The surface this nanobody covered centred on an exposed helix of a response regulator receiver domain-containing protein from Rhodoferax. Acidic side chains along that helix bordered a small hydrophobic patch of methionine, leucine and isoleucine. Every structure and outcome described here was computed, and none was measured.

Target sequence: MKANSFKSDLIDILVVDDVPDAAESLAMLLEIDGYSVRMAFSAQDALDAIETSTPLCVLLDIAMPGMDGLDLARHLRAKFGDDVILVAVTGSSTLDPRVNAAFALVDHHFVKPVLASDIQKLFPPQRT

Starting nanobody: QVQLVESGGGLVQAGGSLRLSCAASGSTFSNLVMGWYRQAPGKERELVAAINPSGGITYYADSVKGRFTISRDNAKNTVYLQMNSLKPEDTAVYYCAALDRVTKQQYWGQGTQVTVSS

Predicted complex (target, then binder):
Amino acid sequence: MKANSFKSDLIDILVVDDVPDAAESLAMLLEIDGYSVRMAFSAQDALDAIETSTPLCVLLDIAMPGMDGLDLARHLRAKFGDDVILVAVTGSSTLDPRVNAAFALVDHHFVKPVLASDIQKLFPPQRT
Amino acid sequence: QVQLVESGGGLVQAGGSLRLSCAASGSTFSNLVMGWYRQAPGKERELVAAINPSGGITYYADSVKGRFTISRDNAKNTVYLQMNSLKPEDTAVYYCAALDRVTKQQYWGQGTQVTVSS
Repeated sequence: MKANSFKSDLIDILVVDDVPDAAESLAMLLEIDGYSVRMAFSAQDALDAIETSTPLCVLLDIAMPGMDGLDLARHLRAKFGDDVILVAVTGSSTLDPRVNAAFALVDHHFVKPVLASDIQKLFPPQRT
Repeated sequence: QVQLVESGGGLVQAGGSLRLSCAASGSTFSNLVMGWYRQAPGKERELVAAINPSGGITYYADSVKGRFTISRDNAKNTVYLQMNSLKPEDTAVYYCAALDRVTKQQYWGQGTQVTVSS
């Protein structure tokens, strides 16, 4: 492994999903691909994590029942503008009205299951 | 430093089964995301299966879904790959890999050969 792996080479990603197994599945996929990943299981947990360290990218499930994902996306855009890449990840098609409302807020969206190739289109792999 | 030692490889007829084991030492096993990779001659190394620290979440490559099962025994610091319905295309060197979620360090075993005869 090259010495450059411990400085600013790692892309820091926050996965936000109120279903812990879903967050874990996505986080593991990203970790295997070499990203530095944190998980949050609520909008408040996500805000706390971001306050500790602002990630380059936040992946959040907007269409989850019982979670304020769209409100979180609005908050992050209001506070950080374009400094944070926002990615909507949904368990339903792009016809979900909440996903449609999110299009003005997020930079990208994917329908679950998220593939390594989907993420690689956004960022180069960290460990190729 | 984490050390990973694979075992259980060998020669098997198509349709047969093998169980690979990987014993880990030198780290807190409960921090490790564990995986199996394989590399056939002339091909790139590919991820075959992975399992999170608790064992509750797994990943499988499409080419092995329904035939291979990854599992872990945290009391024995060991990860397993049960390989059923083996095909000649499964012939490869199989590598155990670990990612420590705390340190973000990745570790590799030396590999074990699996050969599936037609």

Numbering runs sequentially along each chain, without an antibody scheme. In the starting model, binder Val33 and Ala50 lay against target Met28, and binder Leu47 against Ile32. From CDR2, Asn52 met target Glu24, while Ile57 spanned Asp21, Glu24 and Ser25. From CDR3, Leu99 touched target Glu31, and Arg101 paired with Glu24 and Glu31. Each mutant was made from, and compared with, the incumbent, meaning the best design so far.

## Arg101 in CDR3

Changing arginine 101 to glutamine put the mutant far behind in the prediction. Arginine had formed salt bridges with target Glu24 and Glu31, which a neutral amide cannot do. Their loss probably explains why the mutant had no reliable placement.

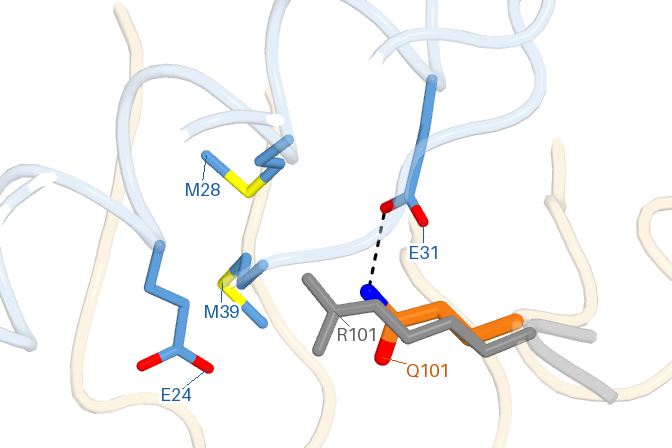
Arginine 101 to glutamine near target Glu24 and Glu31, with the old side chain gray, the new one orange and target residues blue. In every panel, a dashed line is a polar contact in that particular model; the text follows the consensus of the predictions, so the two can differ.

## Ala50 in CDR2

Alanine 50 to tyrosine came out far behind the incumbent. The alanine methyl group had rested on target Met28, and with tyrosine the binding geometry became uncertain. There may have been no room for a ring.

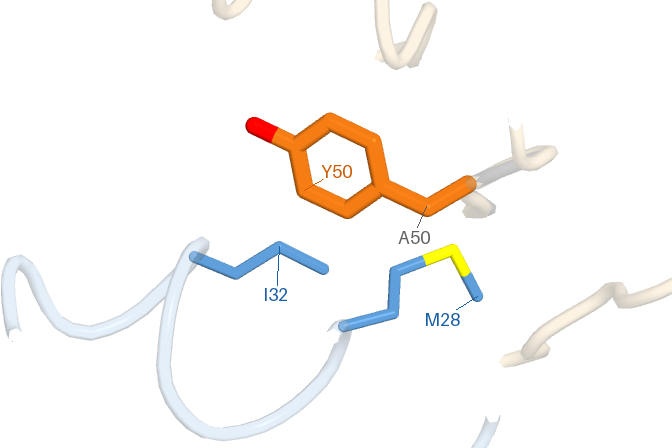
Alanine 50 to tyrosine, laid onto the earlier pose, with target Met28 and Ile32.

## Asn52 in CDR2

With asparagine 52 to serine, the design fell far behind. Asparagine had leaned on target Glu24, whereas the mutant gave no convincing complex. Serine was perhaps too short to maintain that contact.

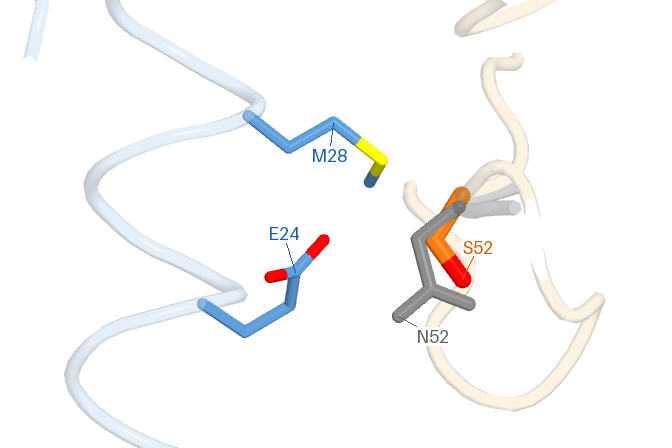
Asparagine 52 to serine beside target Glu24 and Met28.

## Ile57 in CDR2

Isoleucine 57 to leucine came out about level and was not kept. Leucine retained target Glu24 and Ser25 but traded Asp21 for Met28, while binder Tyr59 gained contact with target Ile32. Either branched shape seemed acceptable here.

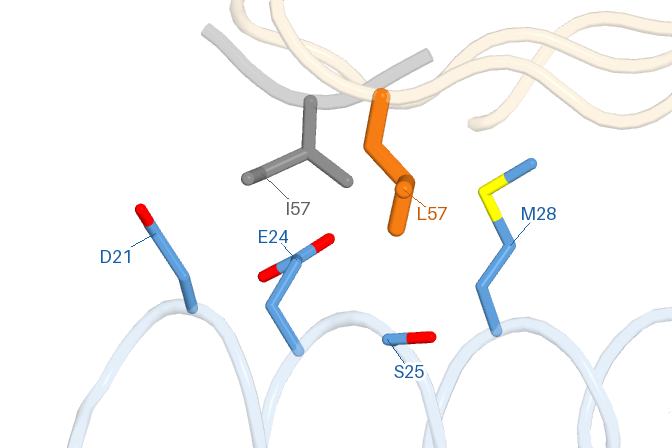
Isoleucine 57 to leucine with target Asp21, Glu24, Ser25 and Met28.

## Gln106 in CDR3

Glutamine 106 to leucine left the prediction essentially unchanged, so the incumbent stayed. Glutamine had only grazed target Arg127, and leucine merely brushed Phe6. Binder Ala50 also reached target Ile32, without evident benefit.

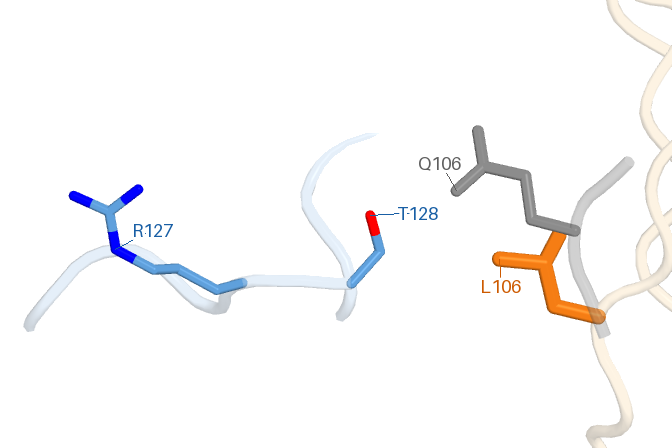
Glutamine 106 to leucine near target Arg127 and Thr128.

## Pro53 in CDR2

The mutant carrying proline 53 to arginine finished far behind. Proline had scarcely touched target Glu24, so direct contacts do not explain why the complex became uncertain. Its rigid ring may have helped shape CDR2.

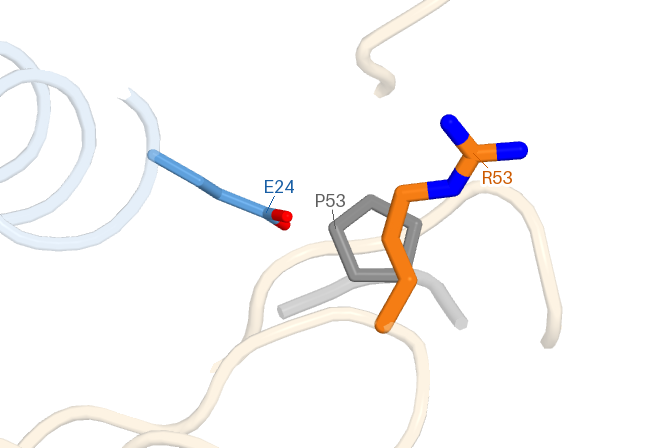
Proline 53 to arginine beside target Glu24.

## Asn52 revisited

Asparagine 52 to tyrosine came out far behind in the prediction. The original contact with target Glu24 gave way to an unreliable placement of the whole binder, suggesting that tyrosine was too bulky so close to the helix.

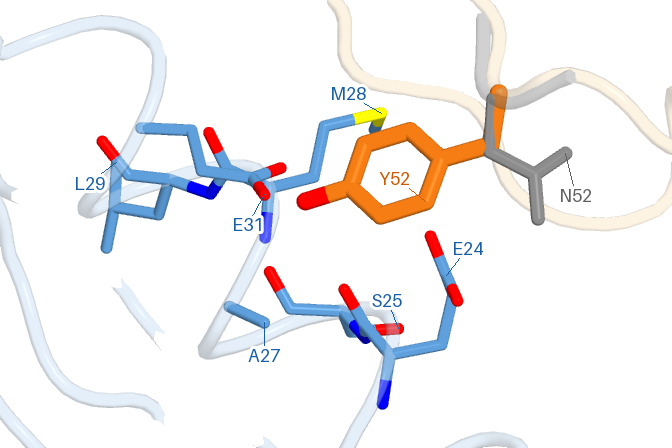
Asparagine 52 to tyrosine, laid onto the earlier pose, with target helix residues including Glu24 and Met28.

## Arg101 revisited

Mutating arginine 101 to glutamate left the design far behind. A negative charge replaced the positive one that had bridged target Glu24 and Glu31, and no trustworthy complex emerged. Repulsion was plausible, although the glutamine mutant suggested that losing arginine was damaging enough.

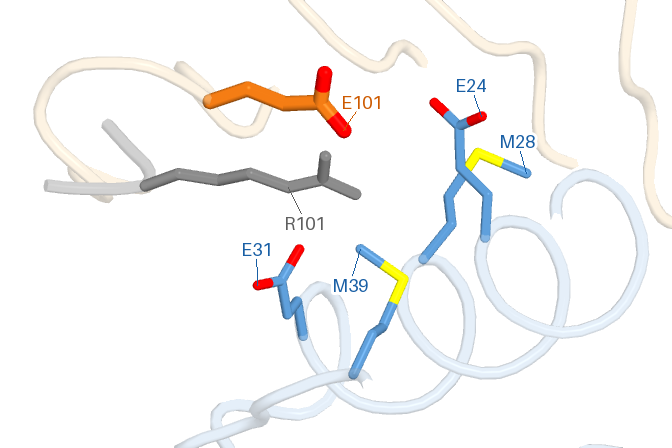
Arginine 101 to glutamate with target Glu24, Met28, Glu31 and Met39.

## Gln106 revisited

Glutamine 106 to histidine came out ahead and became the incumbent. In place of a glancing contact with target Arg127, histidine hydrogen-bonded to the backbone of Ile32 and lay against Ile32, Asp33 and Gly34. Binder Val33, Ile57 and Ala97 gained contacts with target Glu31, Met28 and Ile32, respectively. Helix ends often expose backbone carbonyls, so a polar ring probably offered an anchor that leucine could not, in a geometry that flexible glutamine had not adopted.

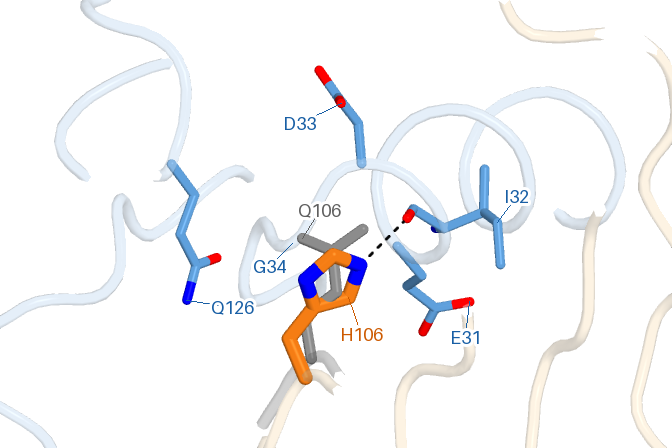
Glutamine 106 to histidine, with the old binder laid onto the new pose, near target Ile32, Asp33 and Gly34.

## Tyr107 in CDR3

Tyrosine 107 to glutamine moved the design ahead in the prediction and was carried forward with His106. Neither side chain held a steady contact with the target. The only addition brought binder Arg45 near the like-charged target Arg127, so the contacts do not explain the gain.

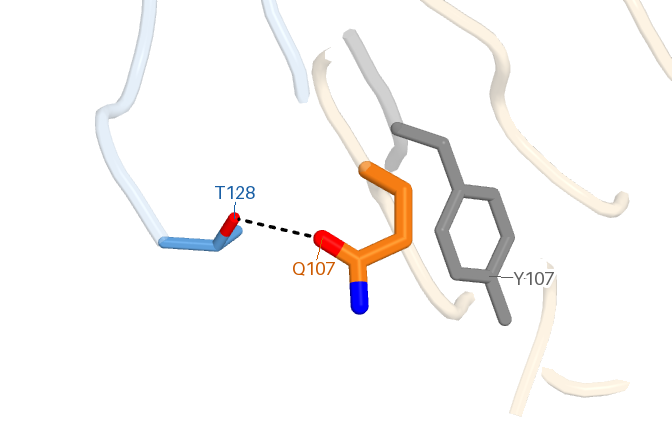
Tyrosine 107 to glutamine near target Thr128.

## Histidine at position 52

Asparagine 52 to histidine finished roughly level with the incumbent and was not adopted. By this stage asparagine both touched and hydrogen-bonded to target Glu24, and histidine did the same, which probably explains the tolerance. Elsewhere, binder Arg45 moved away from target Arg127, and binder Ile57 lost target Met28.

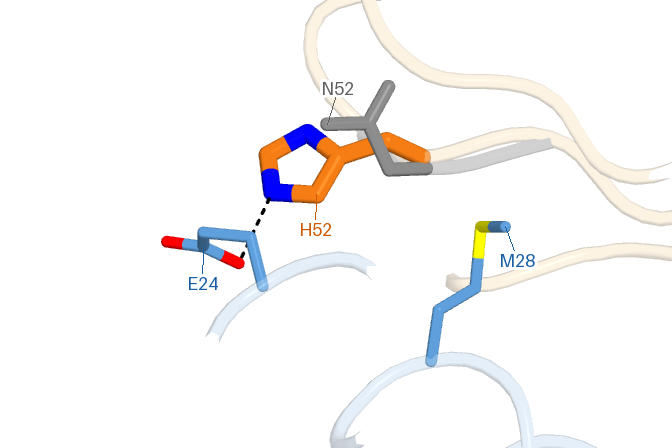
Asparagine 52 to histidine beside target Glu24 and Met28.

## Leucine at position 52

The prediction placed asparagine 52 to leucine far behind. Leucine resembles asparagine in size but cannot donate the hydrogen bond to target Glu24, and the mutant had no dependable binding mode. Together with serine, tyrosine and histidine, this pointed to a need for a medium-sized donor.

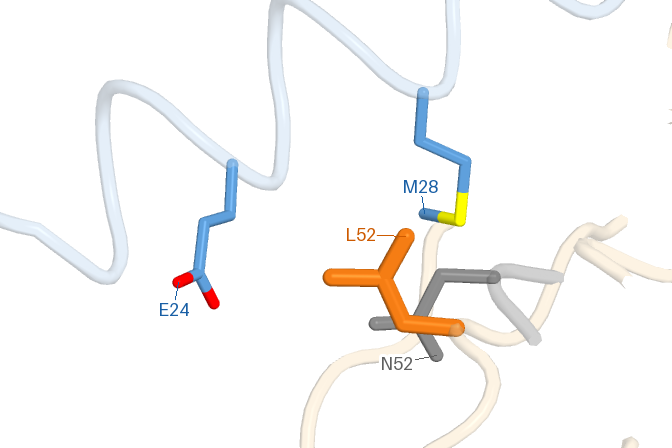
Asparagine 52 to leucine with target Glu24 and Met28.

## Leu99 in CDR3

Leucine 99 to phenylalanine came out ahead, joining His106 and Gln107 in the incumbent. Leucine had reached only target Glu31, while phenylalanine also covered Gly34 and Tyr35. Because glycine leaves its backbone exposed, this loop plausibly suited a broad, flat ring.

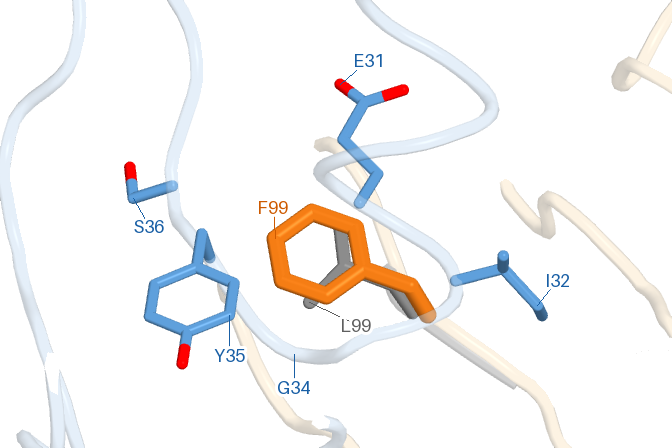
Leucine 99 to phenylalanine near target Glu31, Gly34 and Tyr35.

## Phe99 in CDR3

Changing phenylalanine 99 to arginine sent the mutant far behind. Arginine kept target Glu31 and hydrogen-bonded to the backbone of Tyr35, but gave up the ring's packing over Gly34 and Tyr35. Farther away, binder Tyr37 lost target Pro125, and target Ala116 lost both its contact with binder Leu47 and its hydrogen bond to binder Tyr59. The new bond apparently could not offset this wider loosening.

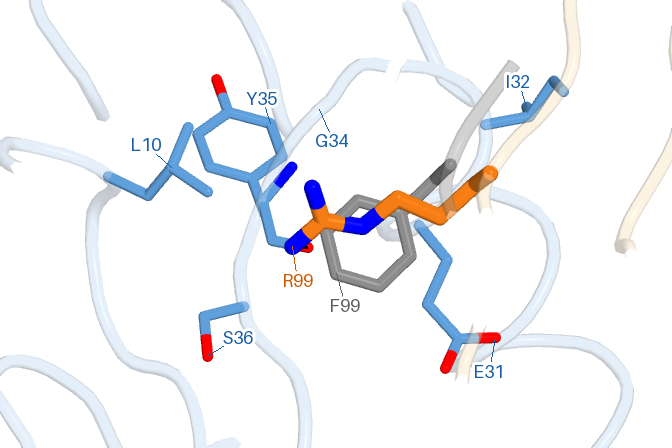
Phenylalanine 99 to arginine near target Glu31, Gly34, Tyr35 and Ser36.

## Tyr59 in CDR2

Tyrosine 59 to glutamine came out about even, leaving the incumbent in place. Tyrosine had touched target Leu29 and Ala116 and hydrogen-bonded to the Ala116 backbone; glutamine kept Leu29 and bonded to Ser25 instead. Binder Arg45 and Leu47 gained backbone hydrogen bonds with target Gln120, and binder Asn52 reached target Met28. These gains seemingly balanced the separation of binder Leu47 from target Ile32 and Ala116, and of binder Ala50 from Met28.

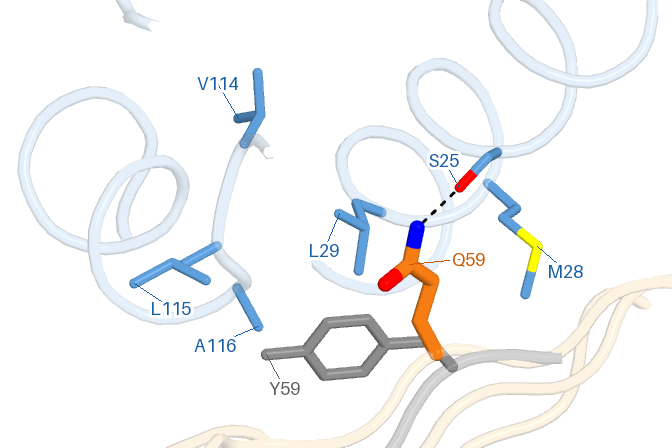
Tyrosine 59 to glutamine with target Ser25, Leu29 and Ala116.

## Tyr59 revisited

With tyrosine 59 to lysine, the design came out far behind, and tyrosine was retained. Lysine lay along target Met28 and Leu29 without replacing the hydrogen bond. As with glutamine, binder Leu47 lost target Ala116 and binder Ala50 lost Met28, but here binder Tyr37 also lost target Pro125. The lack of compensating bonds, and a charge beside hydrophobic residues, may explain the difference.

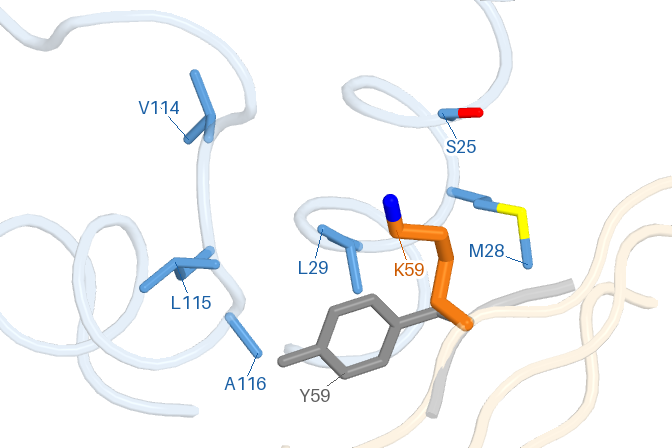
Tyrosine 59 to lysine with target Met28, Leu29 and Ala116.

## The resulting design and the target's preferences

The best design combined glutamine 106 to histidine, tyrosine 107 to glutamine and leucine 99 to phenylalanine. It came out far ahead of the starting nanobody in the prediction, with a confidently modelled interface.

Final nanobody: QVQLVESGGGLVQAGGSLRLSCAASGSTFSNLVMGWYRQAPGKERELVAAINPSGGITYYADSVKGRFTISRDNAKNTVYLQMNSLKPEDTAVYYCAAFDRVTKQHQWGQGTQVTVSS

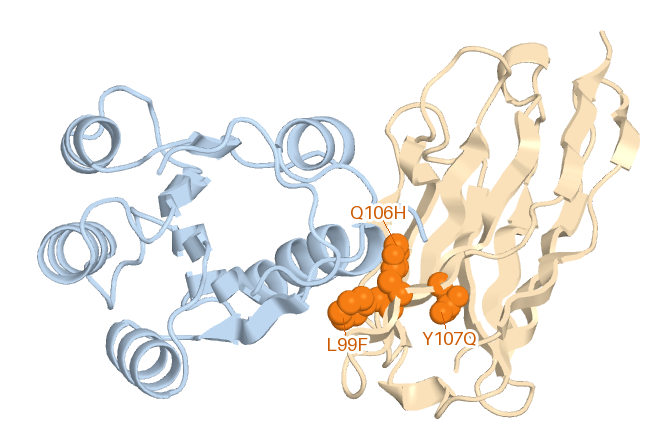
The final complex, with the target pale blue, the binder pale orange and side chains that differ from the start as orange spheres.

Along the target's acidic helix, the predictions favored arginine at binder position 101 to bridge Glu24 and Glu31, and asparagine or histidine at 52 to hydrogen-bond to Glu24. Over target Met28 they favored a small residue at binder position 50, with isoleucine or leucine at 57. Where the helix ended, they preferred phenylalanine at 99 across target Gly34 and Tyr35, and histidine at 106 against the backbone of target Ile32. Binder position 59 accepted a neutral hydrogen-bonding side chain, either tyrosine or glutamine, and Gln107 was favored for no clear reason.

The binder's Val33, Tyr37, Leu47 and Ala97 surrounded target Ile32, and its Trp108 met target Pro125 and Gln126, but none of these was tested by mutation. In the binder, the predictions argued against replacing Arg101 or Pro53, adding bulk at 50, placing a very short, very large or nonpolar residue at 52, and introducing positive charge at 59 or 99, despite the acidic surface nearby.